Q: The target is a putative ssDNA binding protein: MILSVTGHRPNKLGGYSIEAYSKLLVLATDQLSQLMPEKVLTGMALGWDTAIAEACFNLGIPFIACIPFRGQEKLWPQQSQDKYDNLVSNAAEVVIVSSGGYSASKMNKRNRYMVDNSDKVLALWDGTQGGTGNCVAYATIKNKTSINCYGDFKNV

The starting minibinder is: QEYGIEVEAQVDDDGDVELFVKKDGVTYIFGVPADLEEGSTEEYEQDGVTVKAVAANKDKIIFLIDDRFVVEVYRDEDNNVKKLIIRELN

The two are predicted to dock like this:
């Protein structure tokens, strides 16, 4: 089973602290240990996407870094850029979905690419409108099962 | 920028504004929810860097950094940062 992931950015998941990230890593590790996917597609965004990549590395699960555009990490704190570079260097494959710089449409294209190339979606979504919700809706349209672990996140 | 800090902003996948503040070579991230009520405020602090955020309206968020710098962030209908203005309070 090939799994793609989507989820809220850190602002909706307890913030940008090491403590908030540690909770995401615990959740990601637990979910991947239960699902045991053959391969994972992650967008390498801060927070959830990064925690999934780190959990994959620690568990020995191959992951594909699906980067919306070159330089997604450019504005991040240096420690975050270093982690991104390290994790991307350990990815089984790196796909840069769009050329040029930042735009919201490129984030959506990356999400659609991941859904199109996976069997299931693991979502960390509180139910509010946004990119995460759009990704889950796209998965539904494409008849791909989505699993929402937000309930489990609240218990971490 | 030449104010002793560098400031950038992006709108994330959920429509929230991510503010990046670089001071003395260290970058800090502050996030402000897209659904923050107009006129409401949020306050953040990291390593002595303080940020107060005010949702001026649905397209504009005002940040006060270290009680010295006012940053106005405007977003467009495509959730890109349209304009960013920084000024120092006198």
């Amino acid at each position: 089973m090939i799994l793609s992931v989507t989820g809220h950015r850190p602002n909706k998941l307890g913030g940008y602290s090491i403590e908030a990230y540690s909770k995401l890593l615990v959740l990601a590790t637990d979910q991947l240990s239960q699902l045991m996917p053959e391969k994972v597609l992650t967008g390498m965004a801060l927070g959830w996407d990064t925690a999934i990549a780190e959990a994959c590395f620690n568990l020995g699960i191959p992951f594909i870094a699906c980067i919306p555009f070159r330089g997604q990490e450019k504005l991040w704190p240096q420690q975050s850029q270093d982690k991104y570079d390290n994790l991307v260097s350990n990815a089984a494959e790196v796909v840069i979905v769009s050329s040029g710089g930042y735009s919201a449409s490129k984030m959506n294209k990356r999400n659609r690419y991941m859904v199109d190339n996976s069997d299931k979606v693991l979502a960390l979504w509180d139910g509010t409108q946004g990119g995460t919700g759009n990704c889950v809706a796209y998965a539904t349209i494409k008849n791909k099962t989505s699993i929402n672990c937000y309930g489990d996140f609240k218990n971490v | 920028q030449e104010y002793g800090i560098e400031v950038e902003a992006q709108v994330d996948d959920d429509g929230d504004v991510e503010l990046f503040v670089k001071k003395d070579g260290v970058t800090y991230i502050f996030g402000v929810p897209a659904d923050l009520e107009e006129g409401s405020t949020e306050e953040y602090e990291q390593d002595g860097v303080t940020v107060k955020a005010v949702a001026a309206n649905k397209d504009k968020i005002i940040f006060l950094i270290d009680d010295r710098f006012v940053v106005e962030v405007y977003r467009d209908e495509d959730n890109n940062v349209k304009k960013l203005i920084i000024r120092e309070l006198n």

A: All structures and binding outcomes here are computer predictions, not measurements.

Q: What does E2T+E8N+S40K do to the starting binder, which has no reliably modelled binding position?

A: It is predicted to boost binding and becomes the parent sequence. Binder Asn8, on the first strand, rests against target Leu75, while loop residues Thr2 and Lys40 make no stable contact. Removing a charge beside leucine may help, though the three mutations share the credit.

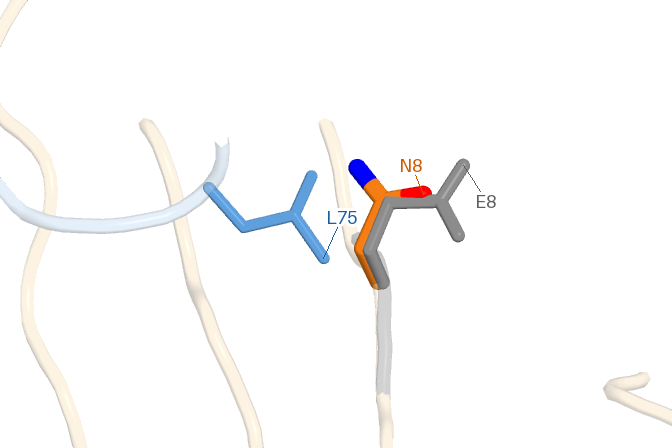
E8N beside target Leu75, with the old side chain gray, the new one orange and target residues blue. The close-ups each come from a single predicted structure, whose polar contacts are dashed; the text counts only contacts that most of the models share.

Q: What about V11K+D12Y+F20A? On the first strand, Val11's backbone hydrogen-bonds to target Tyr102 and Asp12 touches target Arg9. Phe20, on the second, lies against target Leu75 and Trp76.

A: Predicted binding is greatly reduced, and the binder has no dependable placement. Losing Phe20's hydrophobic ring could matter, but so could either other mutation.

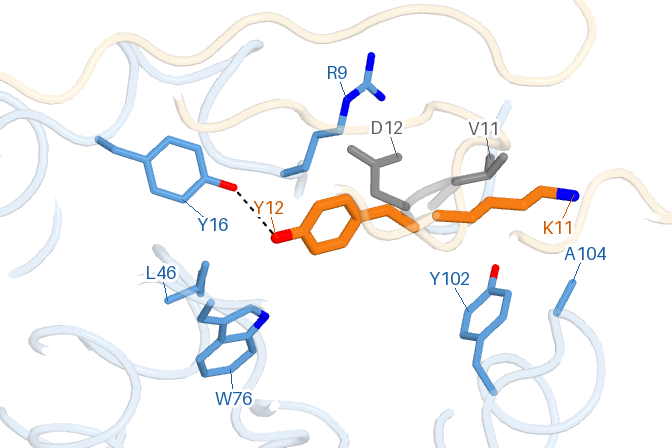
D12Y and V11K, with target residues including Arg9, Trp76 and Tyr102.

Q: And V11I alone, where the backbone bonds to target Tyr102?

A: Predicted binding is essentially unchanged, so the parent stays. Ile11 keeps that bond, which needs no particular side chain. Binder Asp13 loses contacts with target Met107 and Arg110, and binder Asp14 with target Thr132, at no evident cost.

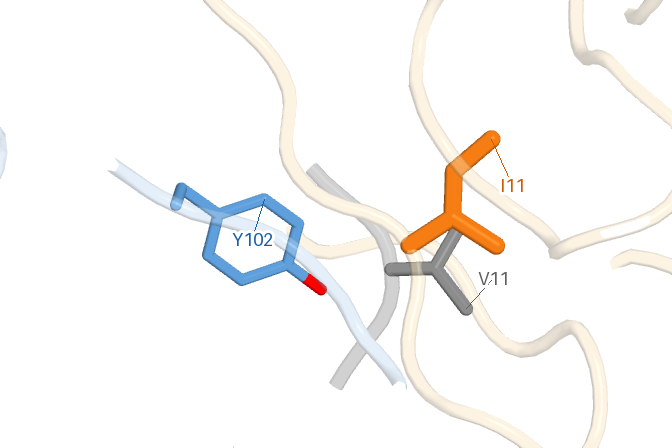
V11I beside target Tyr102.

Q: Second-strand Asp16 hydrogen-bonds to target Asn11 and forms a salt bridge with target Lys12. What does D16H do?

A: It leaves predicted binding about level and is not kept. His16 retains the hydrogen bond and touches both residues, suggesting the salt bridge is dispensable. The same Asp13 and Asp14 contacts disappear as with V11I.

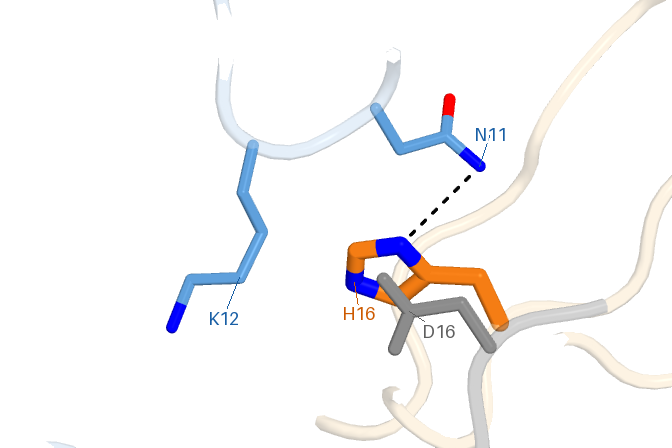
D16H with target Asn11 and Lys12.

Q: How does G4D fare, at a loop glycine with no stable target contact?

A: Predicted binding is improved, and Asp4 joins the parent sequence. It makes no stable contact either, so the interface offers no explanation.

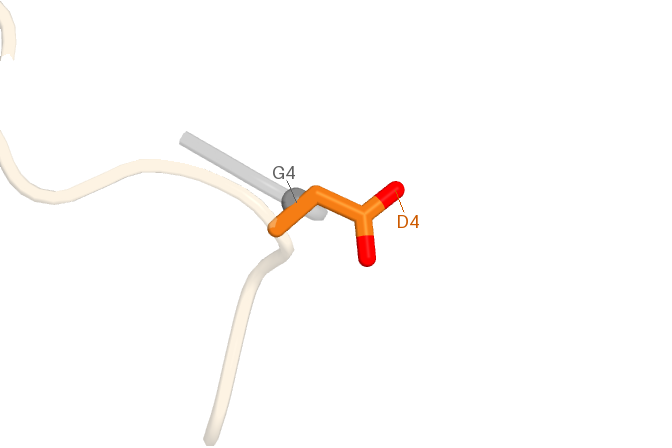
G4D, with no target residue near enough to show.

Q: What about V11I+Y28R+E43V+I61S? Of these strand residues, only Val11 steadily engages the target, through its backbone.

A: This variant is predicted to boost binding, and all four mutations carry forward. Ile11 still bonds to target Tyr102, and the others gain no lasting contacts. V11I alone was neutral earlier, so the others may contribute indirectly.

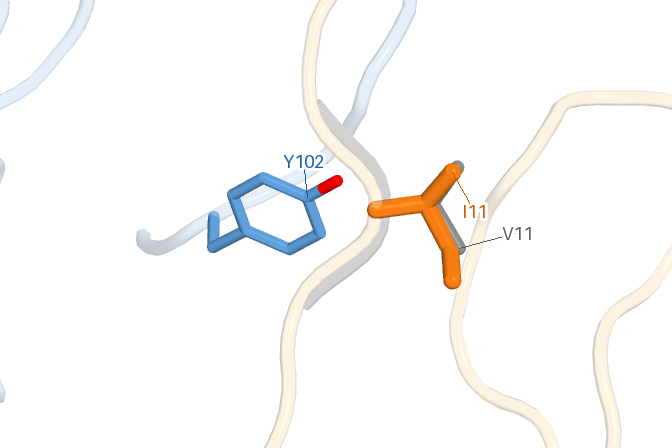
V11I and target Tyr102.

Q: Consider Q10W+D12Q+D16H+F20S. First-strand Gln10 touches target Leu75 and Tyr102. Asp12 meets target Arg9, Asp16 target Asn11 and Lys12, and Phe20 target Leu75 and Trp76.

A: Predicted binding is sharply reduced. Trp10 adds contact with target Trp76, Gln12 stays against target Arg9, and His16 touches target Arg9 and Asn11 without a salt bridge. Ser20 trades hydrophobic packing for a hydrogen bond to target Leu75's backbone. Binder Asp13 also loses its bond to target Gly131, and binder Asp14 its hold on target His8. The lost ring and disturbed loop are both plausible causes.

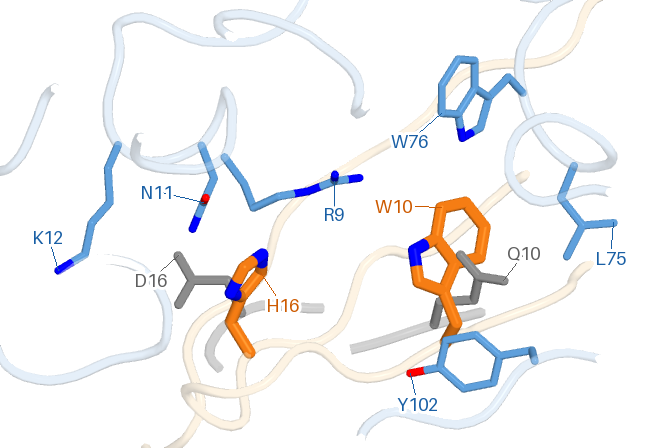
Q10W and D16H, with target Arg9, Asn11, Lys12, Leu75, Trp76 and Tyr102.

Q: And E38P+F69Y, at a loop and a strand position without steady target contacts?

A: The pair is predicted to boost binding and enters the parent sequence. Neither new residue engages the target. Proline might stiffen the loop, but that is conjecture.

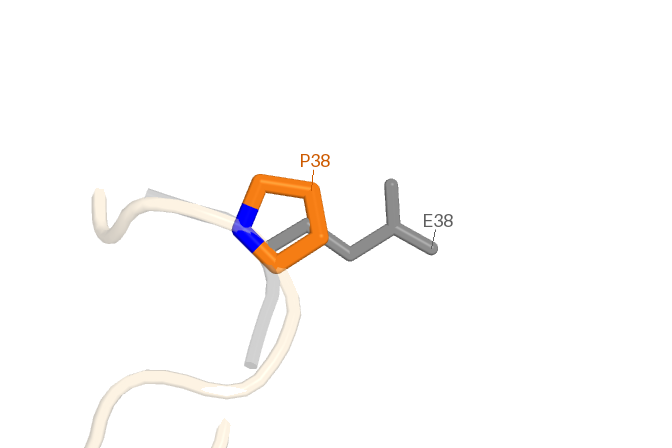
E38P, with no target residue close enough to draw.

Q: What happens with D13G+F20L+T27Y+D78V? Loop residue Asp13 forms a salt bridge with target Arg9 and a backbone bond with target Gly131. Phe20 covers target Leu75 and Trp76, third-strand Thr27 touches target Pro77, and loop residue Asp78 grazes target Ala104.

A: Together they are predicted to diminish binding severely, leaving no trustworthy bound arrangement. Polar and hydrophobic contacts change at once, so no single mutation can be blamed.

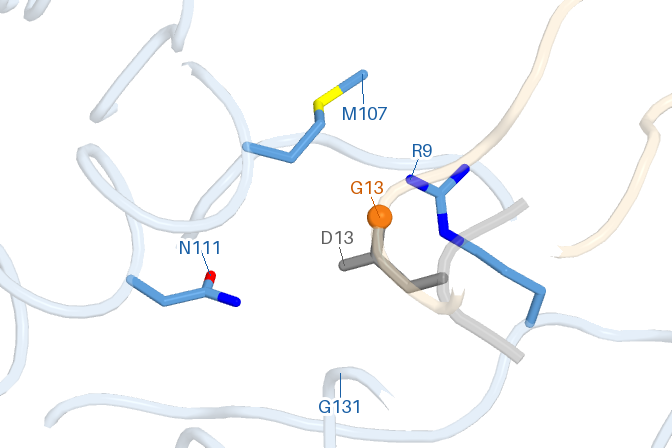
D13G with target Arg9, Met107, Asn111 and Gly131.

Q: What about F20I+P33A? Phe20 sits on target Leu75 and Trp76, while loop residue Pro33 brushes target Asn11.

A: Predicted binding is much reduced. Ala33 still brushes Asn11, but Ile20 reaches only Leu75. Binder Asp13 shifts from target Arg9 to Met107, binder Glu18 pairs with that arginine instead, and binder Asp14 loses packing against target His8 while bonding to target Gly131. Isoleucine probably cannot replace a ring against tryptophan, although P33A may contribute.

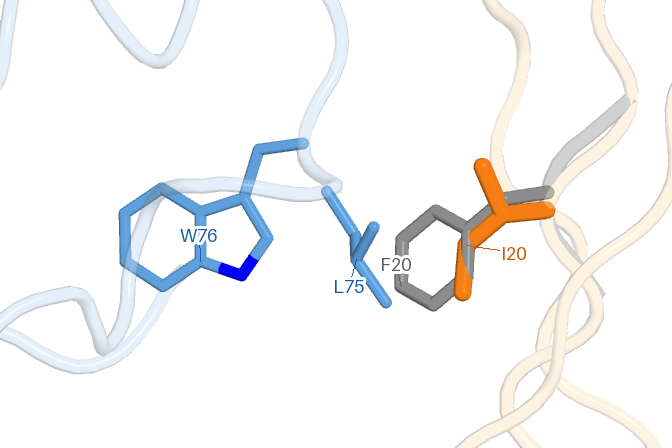
F20I with target Leu75 and Trp76.

Q: How about T27V+E88K? Thr27 touches target Pro77, and Glu88, on the last strand, has no stable contact.

A: This variant is predicted to diminish binding greatly. Val27 touches both target Trp76 and Pro77, and Lys88 remains unengaged. Binder Glu18 again replaces binder Asp13 at target Arg9. The contacts do not clearly explain so large a drop.

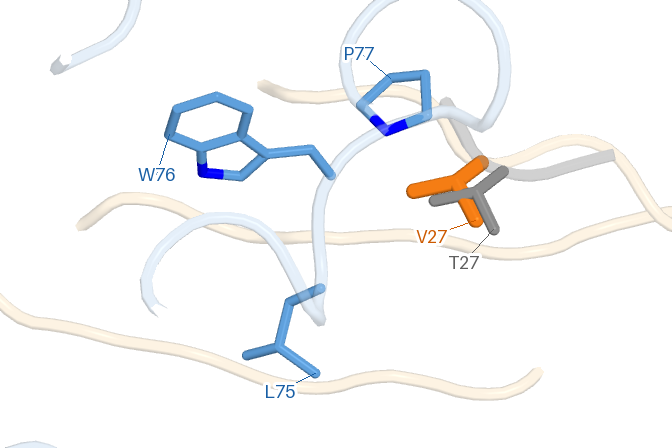
T27V with target Leu75, Trp76 and Pro77.

Q: Loop residue Asp14 hydrogen-bonds to target His8 and the backbone of target Arg9, and touches target Lys12. What does D14T do?

A: Predicted binding is reduced. Thr14 keeps only the Lys12 contact, and the salt bridge to target Arg9 passes from binder Asp13 to Glu18. Aspartate's carboxylate apparently accepts hydrogen bonds that threonine cannot reproduce here.

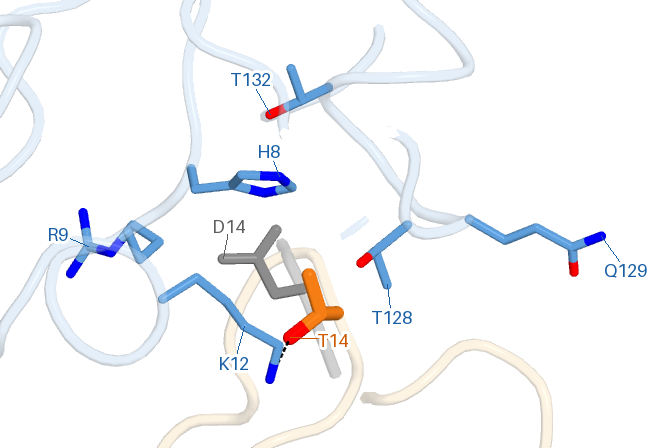
D14T with target residues including His8, Arg9 and Lys12.

Q: And D12H+D13Y? Both aspartates touch target Arg9, with Asp13 supplying a salt bridge and a backbone bond to target Gly131.

A: Predicted binding is strongly reduced. His12 hydrogen-bonds to Arg9, Tyr13 lies against target Asn108, Gly131 and Asn134, and binder Asn80 meets target Ser103. However, both of those Asp13 bonds vanish, and binder Asp14 lets go of target His8 and Arg9. Bulkier, uncharged residues probably displace the acidic loop.

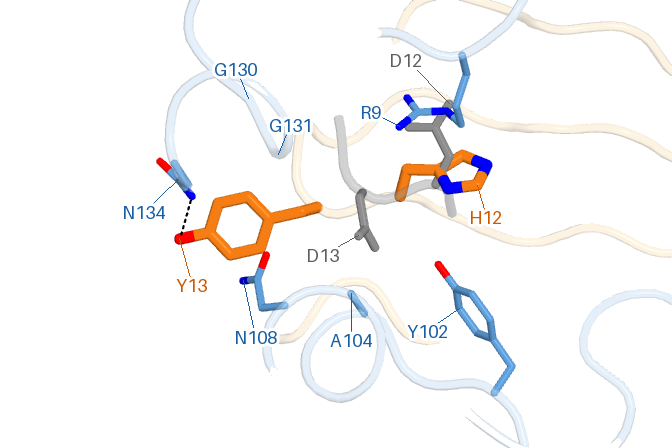
D13Y and D12H, with the old binder overlaid on the new pose, near target residues including Arg9, Asn108, Gly131 and Asn134.

Q: What does D13E do at that same link to target Arg9 and Gly131?

A: Predicted binding holds roughly steady, and Asp13 stays. Glu13 preserves the Gly131 bond but turns to target Arg110 for a salt bridge, hydrogen-bonding to target Asn111 and touching target Met107. One arginine partner seems able to replace the other.

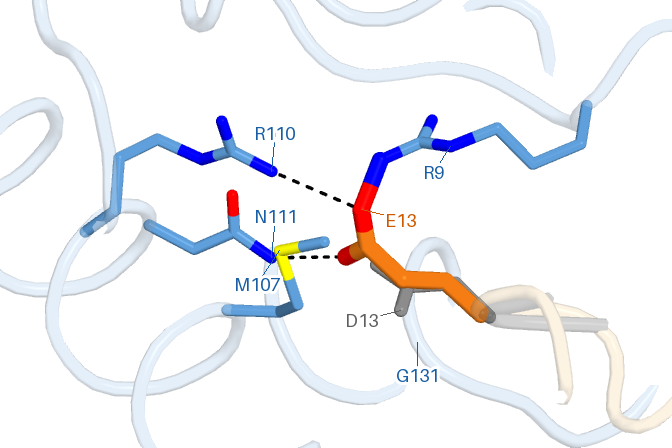
D13E with target Arg9, Met107, Arg110, Asn111 and Gly131.

Q: Loop residue Asn79 lightly touches target Tyr102 and Ala104. What about N79D?

A: It is predicted to diminish binding. Asp79 gains a backbone hydrogen bond to Tyr102, but binder Asp13 loses target Arg9. With no replacement salt bridge, that may be a poor trade.

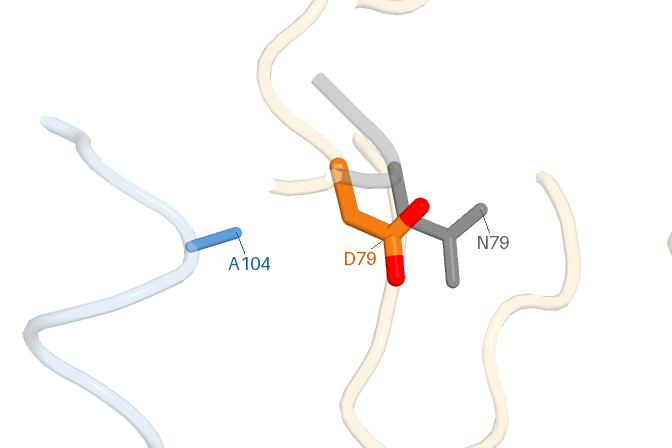
N79D beside target Ala104.

Q: And D14W+D16Y+F20M+R28F? Asp14 holds target His8, Arg9 and Lys12, Asp16 target Asn11 and Lys12, and Phe20 target Leu75 and Trp76. Third-strand Arg28 skims target Pro77.

A: Predicted binding is drastically reduced, with no credible binding position. Large rings probably fit poorly at the aspartates' polar site, though the other mutations could also matter.

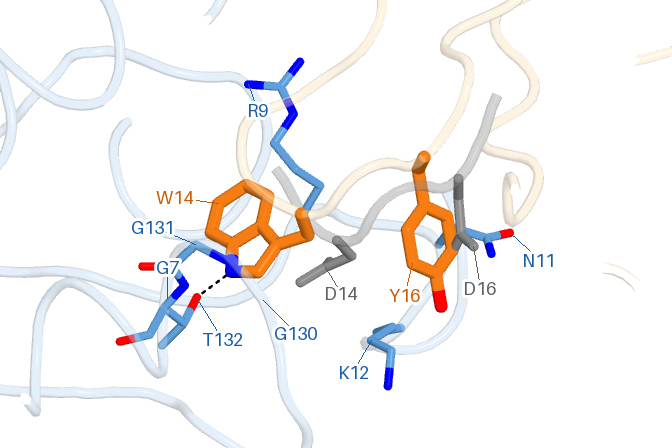
D14W and D16Y with target residues including Arg9, Asn11 and Lys12.

Q: Which design is best overall?

A: The parent carrying E2T+G4D+E8N+V11I+Y28R+E38P+S40K+E43V+I61S+F69Y has a confidently modelled interface and far better predicted binding than the start. Its sequence is: QTYDIEVNAQIDDDGDVELFVKKDGVTRIFGVPADLEPGKTEVYEQDGVTVKAVAANKDKSIFLIDDRYVVEVYRDEDNNVKKLIIRELN

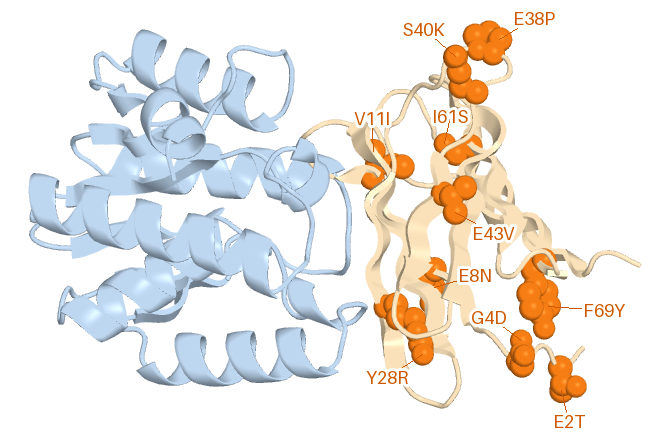
The final complex, with the target pale blue, the binder pale orange and side chains differing from the start as orange spheres.

Q: What does this target want from a binder?

A: The predictions favor an acidic turn facing target His8, Arg9, Asn11 and Lys12. Binder Asp14 has the clearest support. Position 13 accepts aspartate or glutamate, position 16 aspartate or histidine, and Asp12 is never tested alone.

They also favor covering target Leu75, Trp76 and Pro77, using binder Phe20 alongside Asn8, Gln10, Thr27 and Ile29. Every variant replacing Phe20 has much lower predicted binding, though each includes other mutations. Valine or isoleucine at binder position 11 supplies the backbone bond to target Tyr102, while binder Glu18 hydrogen-bonds to target Tyr16 and binder Asn80 to target Ala104.

Most retained mutations lie outside the interface, with benefits the contacts leave unexplained. The predictions favor varying such positions while avoiding bulky aromatics in the acidic turn, loss of the ring at 20, aspartate at 79 and the T27V+E88K combination.